# Mutating a minibinder against a Flavobacterium DUF4907 protein

A single phenylalanine, the only aromatic residue in the binding site, sits where a strand of the target gives way to a loop. The target was a DUF4907 domain-containing protein from Flavobacterium, and the binder had 90 residues.

Target sequence: MTTKINNYYRCIKLYSTIAVLLLLTSSCNTKQTNAPQSTVYRAGSGFGYSISIKGKLLIKQDFIPGIEGNTAFCDSLDAVKVSNCVIDKIKHKQMPGITQQDLDSLKIKTKC

Starting binder: GDEDESGYANDVLELFSEDGDYTIEAEWKGRDEAKVKAADALIGRLIRAFAFDSENADEILDEVEEEMKELAEKYKDDPDFKLKVKIKKN

Co-folded model of the target and the binder:
Amino acid sequence: MTTKINNYYRCIKLYSTIAVLLLLTSSCNTKQTNAPQSTVYRAGSGFGYSISIKGKLLIKQDFIPGIEGNTAFCDSLDAVKVSNCVIDKIKHKQMPGITQQDLDSLKIKTKC
Amino acid sequence: GDEDESGYANDVLELFSEDGDYTIEAEWKGRDEAKVKAADALIGRLIRAFAFDSENADEILDEVEEEMKELAEKYKDDPDFKLKVKIKKN
Repeated sequence: MTTKINNYYRCIKLYSTIAVLLLLTSSCNTKQTNAPQSTVYRAGSGFGYSISIKGKLLIKQDFIPGIEGNTAFCDSLDAVKVSNCVIDKIKHKQMPGITQQDLDSLKIKTKC
Repeated sequence: GDEDESGYANDVLELFSEDGDYTIEAEWKGRDEAKVKAADALIGRLIRAFAFDSENADEILDEVEEEMKELAEKYKDDPDFKLKVKIKKN
């Protein structure tokens, strides 16, 4: 009966397995990317967005673009949708303006 | 009627240079798609310069500012077109 030696080897193998698992979980550095990133914030009675690159502010947008008037977004999800649309346009060197057709396609609420 | 507002744009935003040297508040709006797209292209050029070409951003800003002034003067008598750009040097 050599069960005591087997217990030592099982502990060593378990530590080795745990060490490998910890290495897999500890190396997830948040990549500081050159890609534009959006942040949504409260603006007046609604929401706006900002777009940053390399952690530096590039655009601040307090109002729903593409409609008449200075109306903040009704909710944060709509601000996210439009900000991602603008980011996509910037990345693909398209004209960054948001039209009423863009707002309709994204199903943005324009009356709160 | 009111459905004839195709091409309508109305936007006010703030742009920030990478080094914080400039803050630009831009407003452009209108009902004529071609005029709005001309303004939109100039704003897009500024955004891309500040985002991806900061070494040339000051030169591009000077060029775009002159082109915006020309565009605004060209259409100054059009009541349905507005292009205002306010540049703040920090």

All structures and binding effects described here were predicted, not measured. Each trial mutated the incumbent, the best design so far. At the start, the binder's first strand paired with target L58 and K60, while its first helix lay against target I59, I90 and P96.

## Trial 1

Once F to I at position 16, D to F at 40 and F to L at 50 were introduced, the predicted interaction weakened greatly. No reliable complex emerged. Binder F16, on the first strand, had rested against target L57, L58 and K60. On the first helix, D40 had hydrogen-bonded to target G97 and F50 had grazed L58. The damage could not be assigned to one mutation.

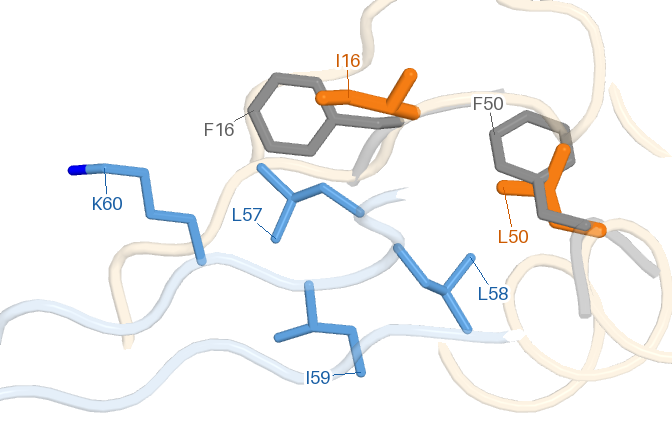
F to I at 16 and F to L at 50 near target L57 to K60, with old side chains gray, new ones orange and target residues blue. Dashes in these pictures mark polar contacts in a single prediction; a bond that most other predictions lack is treated as absent in the text.

## Trial 2

Per the model, binding moved downward after L to M at position 13 and I to L at 47. The strand methionine reached target I59, and the helix leucine added L58 to its predecessor's partners, I59, I90 and P96. However, binder F16 lost target K60 and binder A51 lost L58, suggesting that the new shapes disturbed neighboring packing.

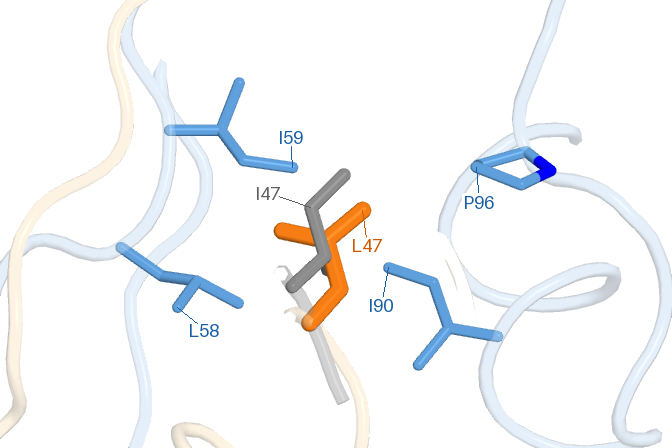
I to L at 47 with target L58, I59, I90 and P96.

## Trial 3

Y to N at position 8 with N to K at 10 was expected to fall far behind the incumbent. The binder could not be placed confidently. Its loop residue Y8 had lain against target E68, and its strand residue N10 had hydrogen-bonded to the backbone of G66 and I67. Either mutation may have loosened the hold on this target loop.

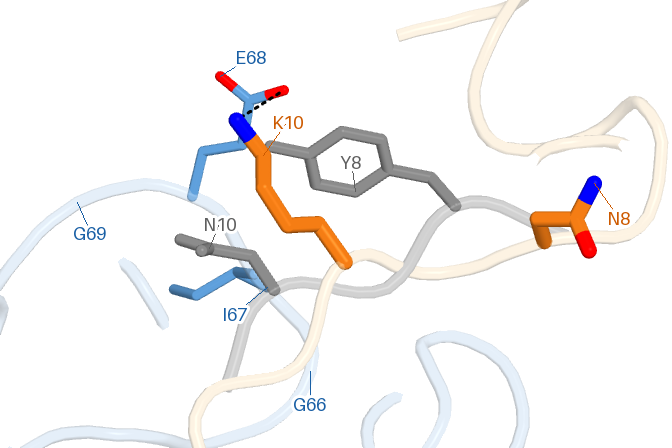
Y to N at 8 and N to K at 10 beside target G66 to G69.

## Trial 4

For A to Q at position 9, the affinity prediction was an improvement, and this design became the incumbent. The first-strand alanine had no steady partner, whereas the longer, polar glutamine brushed target G66, G97, I98 and T99. Such light contacts did not fully explain the gain.

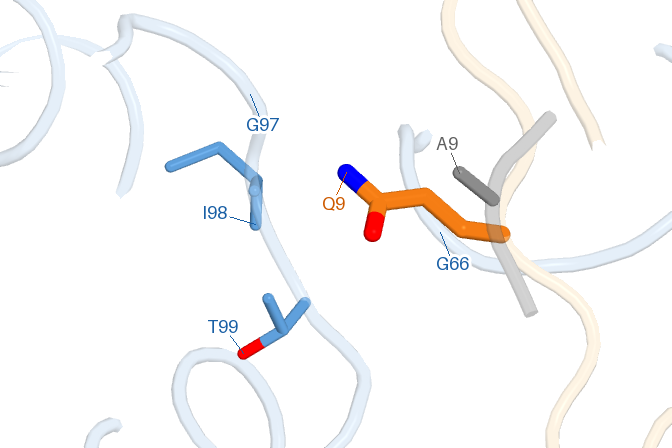
A to Q at 9 near target G66, G97, I98 and T99.

## Trial 5

With D to N at position 2, Y to I at 8 and E to L at 18, the modelled interaction weakened sharply. There was no dependable complex to inspect. Of these binder loop residues, D2 had no steady partner, Y8 had met target E68, and E18 had only skimmed K56.

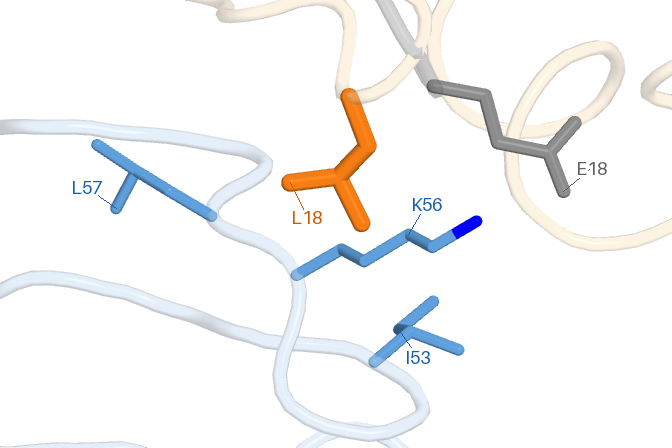
E to L at 18, laid onto the earlier design's pose, near target I53, K56 and L57.

## Trial 6

Computed binding moved neither up nor down after E to S at position 18 and F to L at 52, so the incumbent stayed. The serine formed a backbone hydrogen bond with target K56, while the smaller helix leucine lost the phenylalanine's contacts with target I53 and I90. Gain and loss may have cancelled.

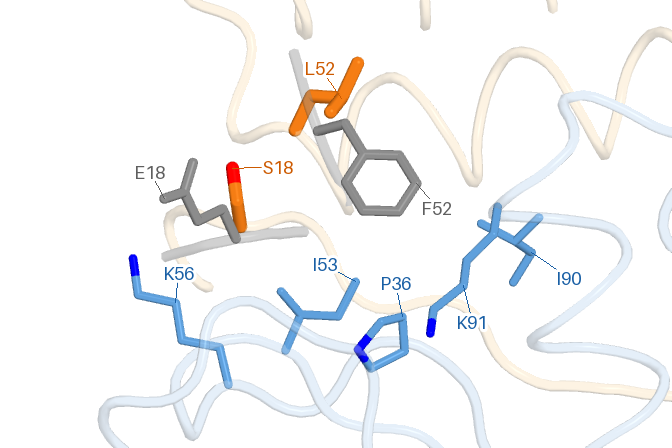
E to S at 18 and F to L at 52 near target I53, K56 and I90.

## Trial 7

D to I at position 11, V to T at 12 and F to E at 52 together came out behind the incumbent in the prediction. The pose shifted. On the strand, binder I11 traded a hydrogen bond to target I98 for packing against I59, and T12 paired with target K60 in place of binder E14. Binder E52 exchanged hydrophobic contacts for a salt bridge to target K93, which apparently did not offset the altered strand pairing.

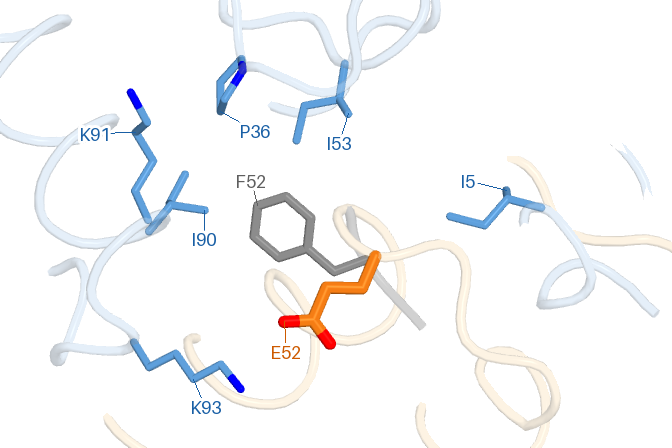
F to E at 52 near target I53, I90 and K93.

## Trial 8

The affinity forecast for L to G at position 15 was a steep decline. No credible complex was found. The leucine had lain against target L58, between binder E14 and F16, both paired with the target's strand. Glycine removes the side chain and frees the backbone, so it probably destabilized this pairing.

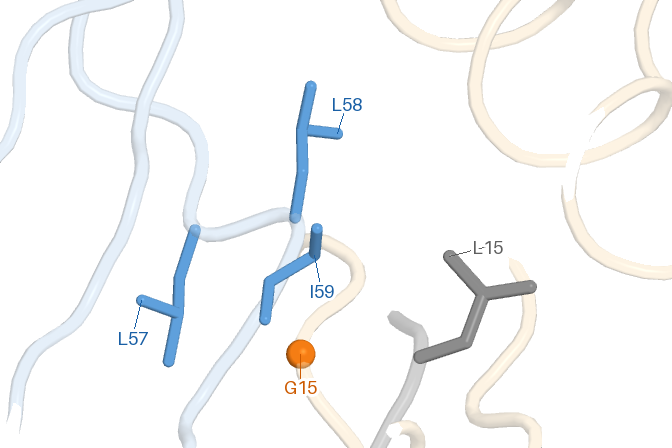
L to G at 15 beside target L57, L58 and I59.

## Trial 9

Once R to H at position 48 was introduced, the predicted interaction remained about the same, and the mutation was not kept. Both residues reached from the helix to target K93, suggesting that this contact did not need arginine's length or full charge.

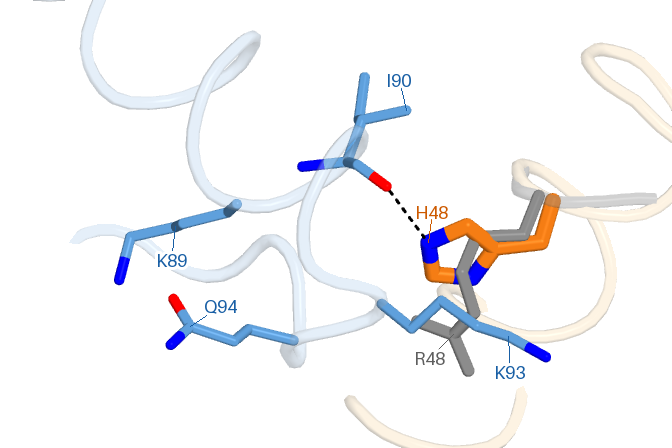
R to H at 48 near target K89, I90, K93 and Q94.

## Trial 10

Per the model, Y to H at position 8 with D to N at 40 lowered binding. The smaller histidine only grazed target I67 and E68. The asparagine still met target M95 but lacked aspartate's hydrogen bond to G97, and binder N10 lost its bond to I67. A looser grip on both target loops was a plausible cause.

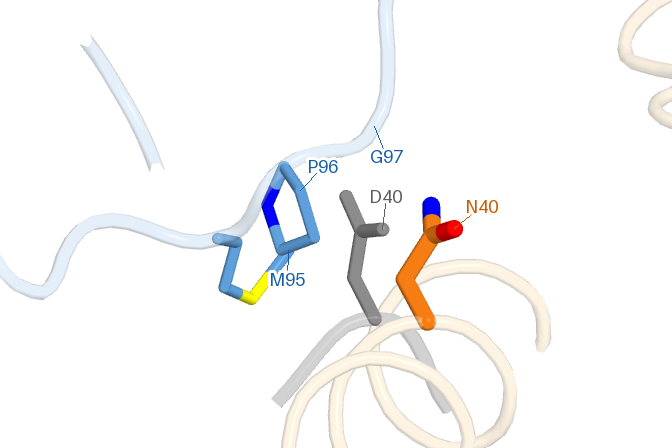
D to N at 40 beside target M95, P96 and G97.

## Trial 11

V to D at position 12 was expected to trail the incumbent by a wide margin. The complex could not be modelled with confidence. The valine's backbone had hydrogen-bonded to target Q61. Aspartate suits strands poorly, and it may also have put a charge against the nonpolar ring of target F63.

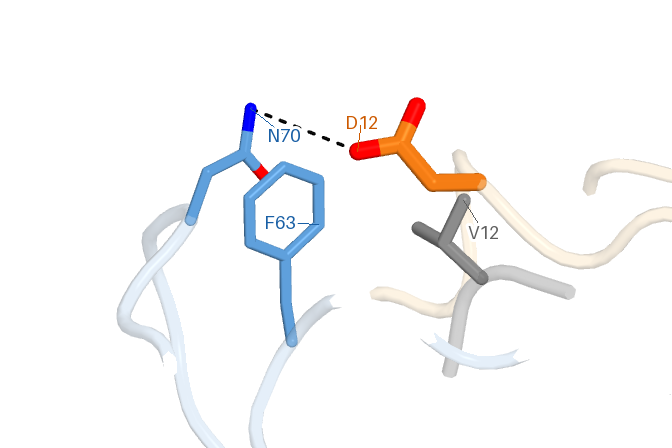
V to D at 12 near target F63 and N70.

## Trial 12

For N to Q at position 10 with G to S at 30, the affinity prediction was a large improvement, making this the incumbent. Binder Q10 paired its backbone with both target G66 and I67, lay against E68 and G69, and hydrogen-bonded to N70 and the G69 backbone. One extra methylene seemingly let the amide reach further along the loop. Binder E14 also gained a salt bridge to target K60, and binder K29 met E68. Position 30, on the second strand, had no steady target contact either way, but an indirect contribution remained possible.

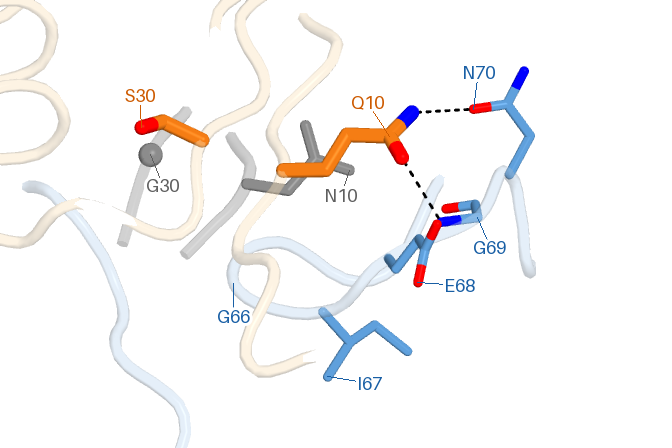
N to Q at 10 and G to S at 30 with target G66 to N70.

## Trial 13

After D to N at position 11 and F to L at 16, the modelled interaction weakened severely. Binder N11 preserved the hydrogen bond to target Q61 and the contact with P65. Binder L16 kept its backbone pairing but packed only against target L57, giving up L58 and K60, and the salt bridge from binder E14 disappeared. Leucine seemed too small to replace the ring.

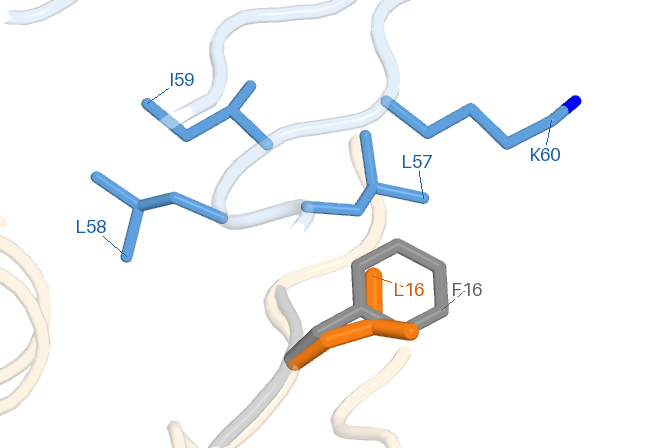
F to L at 16 against target L57 to K60.

## Trial 14

Computed binding moved upward after L to I at position 13, E to L at 18 and R to L at 48, and all three entered the incumbent. Binder I13 settled against target I59, which leucine had only grazed. Binder L18 covered target I53, K56 and L58, and L48 met K93, a contact the arginine had by then lost. Added nonpolar packing probably helped, since even lysine offers a hydrocarbon stem, though no mutation was isolated. Binder D40 lost its contacts, so these appeared dispensable. The result also suggested that L18 alone had not caused the decline in trial 5.

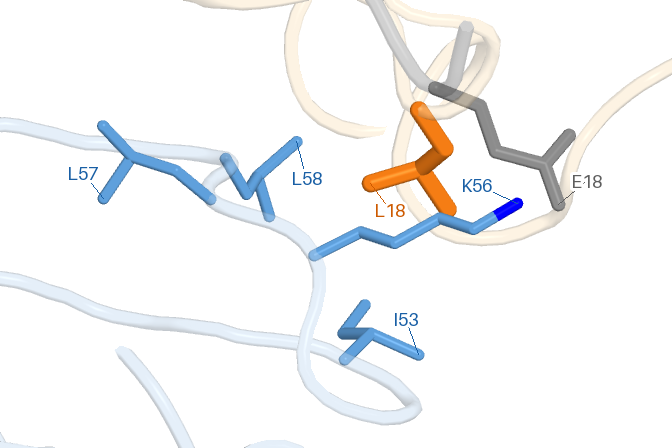
E to L at 18 against target I53, K56, L57 and L58.

## Trial 15

D to N at position 11 was predicted to come out level with the incumbent, which stayed. The amide kept both the hydrogen bond to target Q61 and the contact with P65, so the charge seemed unnecessary. This pointed to position 16 as the likely problem in trial 13.

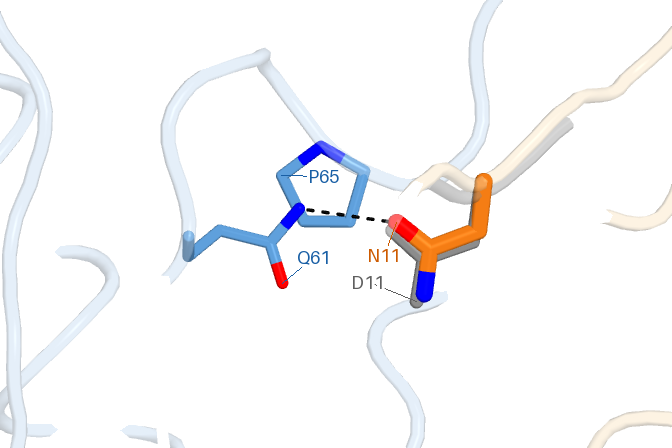
D to N at 11 with target Q61 and P65.

## Trial 16

For Y to L at position 8, A to E at 41 and E to A at 66, the affinity forecast showed little departure from the incumbent, and none was kept. Binder L8 retained contact with target E68 and added a backbone hydrogen bond, while binder K29 lost its salt bridge to that residue, perhaps an even trade. On the binder's helices, position 41 still only brushed target M95 and position 66 stayed clear of the target.

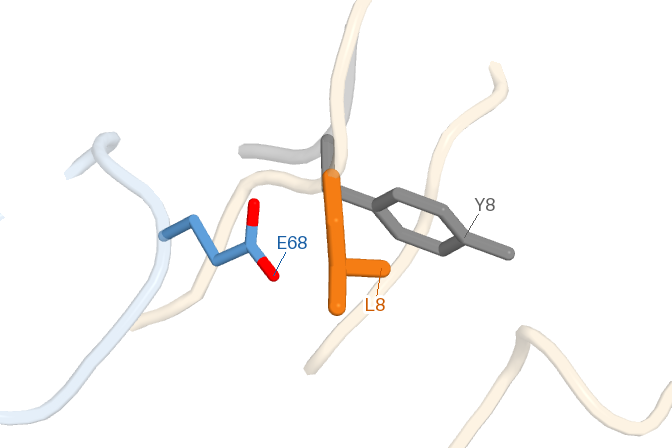
Y to L at 8 beside target E68.

## What the target wants

The best design came from trial 14 and carried Q9, Q10, I13, L18, S30 and L48. It had a confidently modelled interface and was predicted to bind far better than the start.

Final binder: GDEDESGYQQDVIELFSLDGDYTIEAEWKSRDEAKVKAADALIGRLILAFAFDSENADEILDEVEEEMKELAEKYKDDPDFKLKVKIKKN

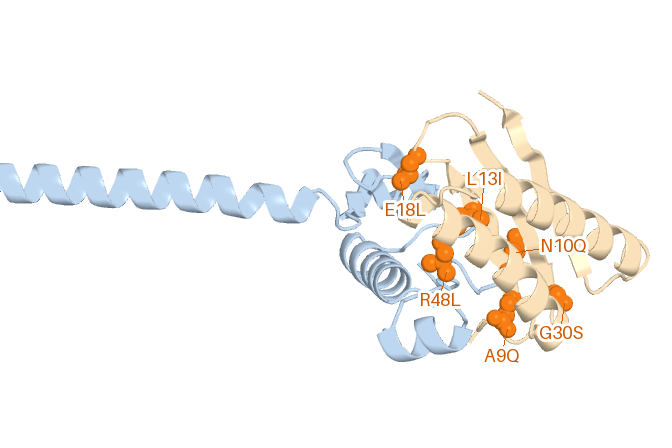
The final complex, with the target pale blue, the binder pale orange and side chains that differ from the start as orange spheres.

The predictions favored a binder strand paired with target L58 and K60, with phenylalanine at binder position 16 and glutamate at 14 bridging to K60. Toward the target's G66 to N70 loop they favored glutamines at 9 and 10, while either aspartate or asparagine at 11 served target Q61.

Elsewhere the preference was for nonpolar side chains: binder V12 against target F63, I13 against I59, L18 against I53 and L58, and helix residues I47, L48 and F52 around I90, K93 and P96. Several of these preferences rested on combined mutations.

The clearest things to avoid, according to the predictions, were glycine at binder position 15, aspartate at 12 and, by inference, a smaller aliphatic residue at 16.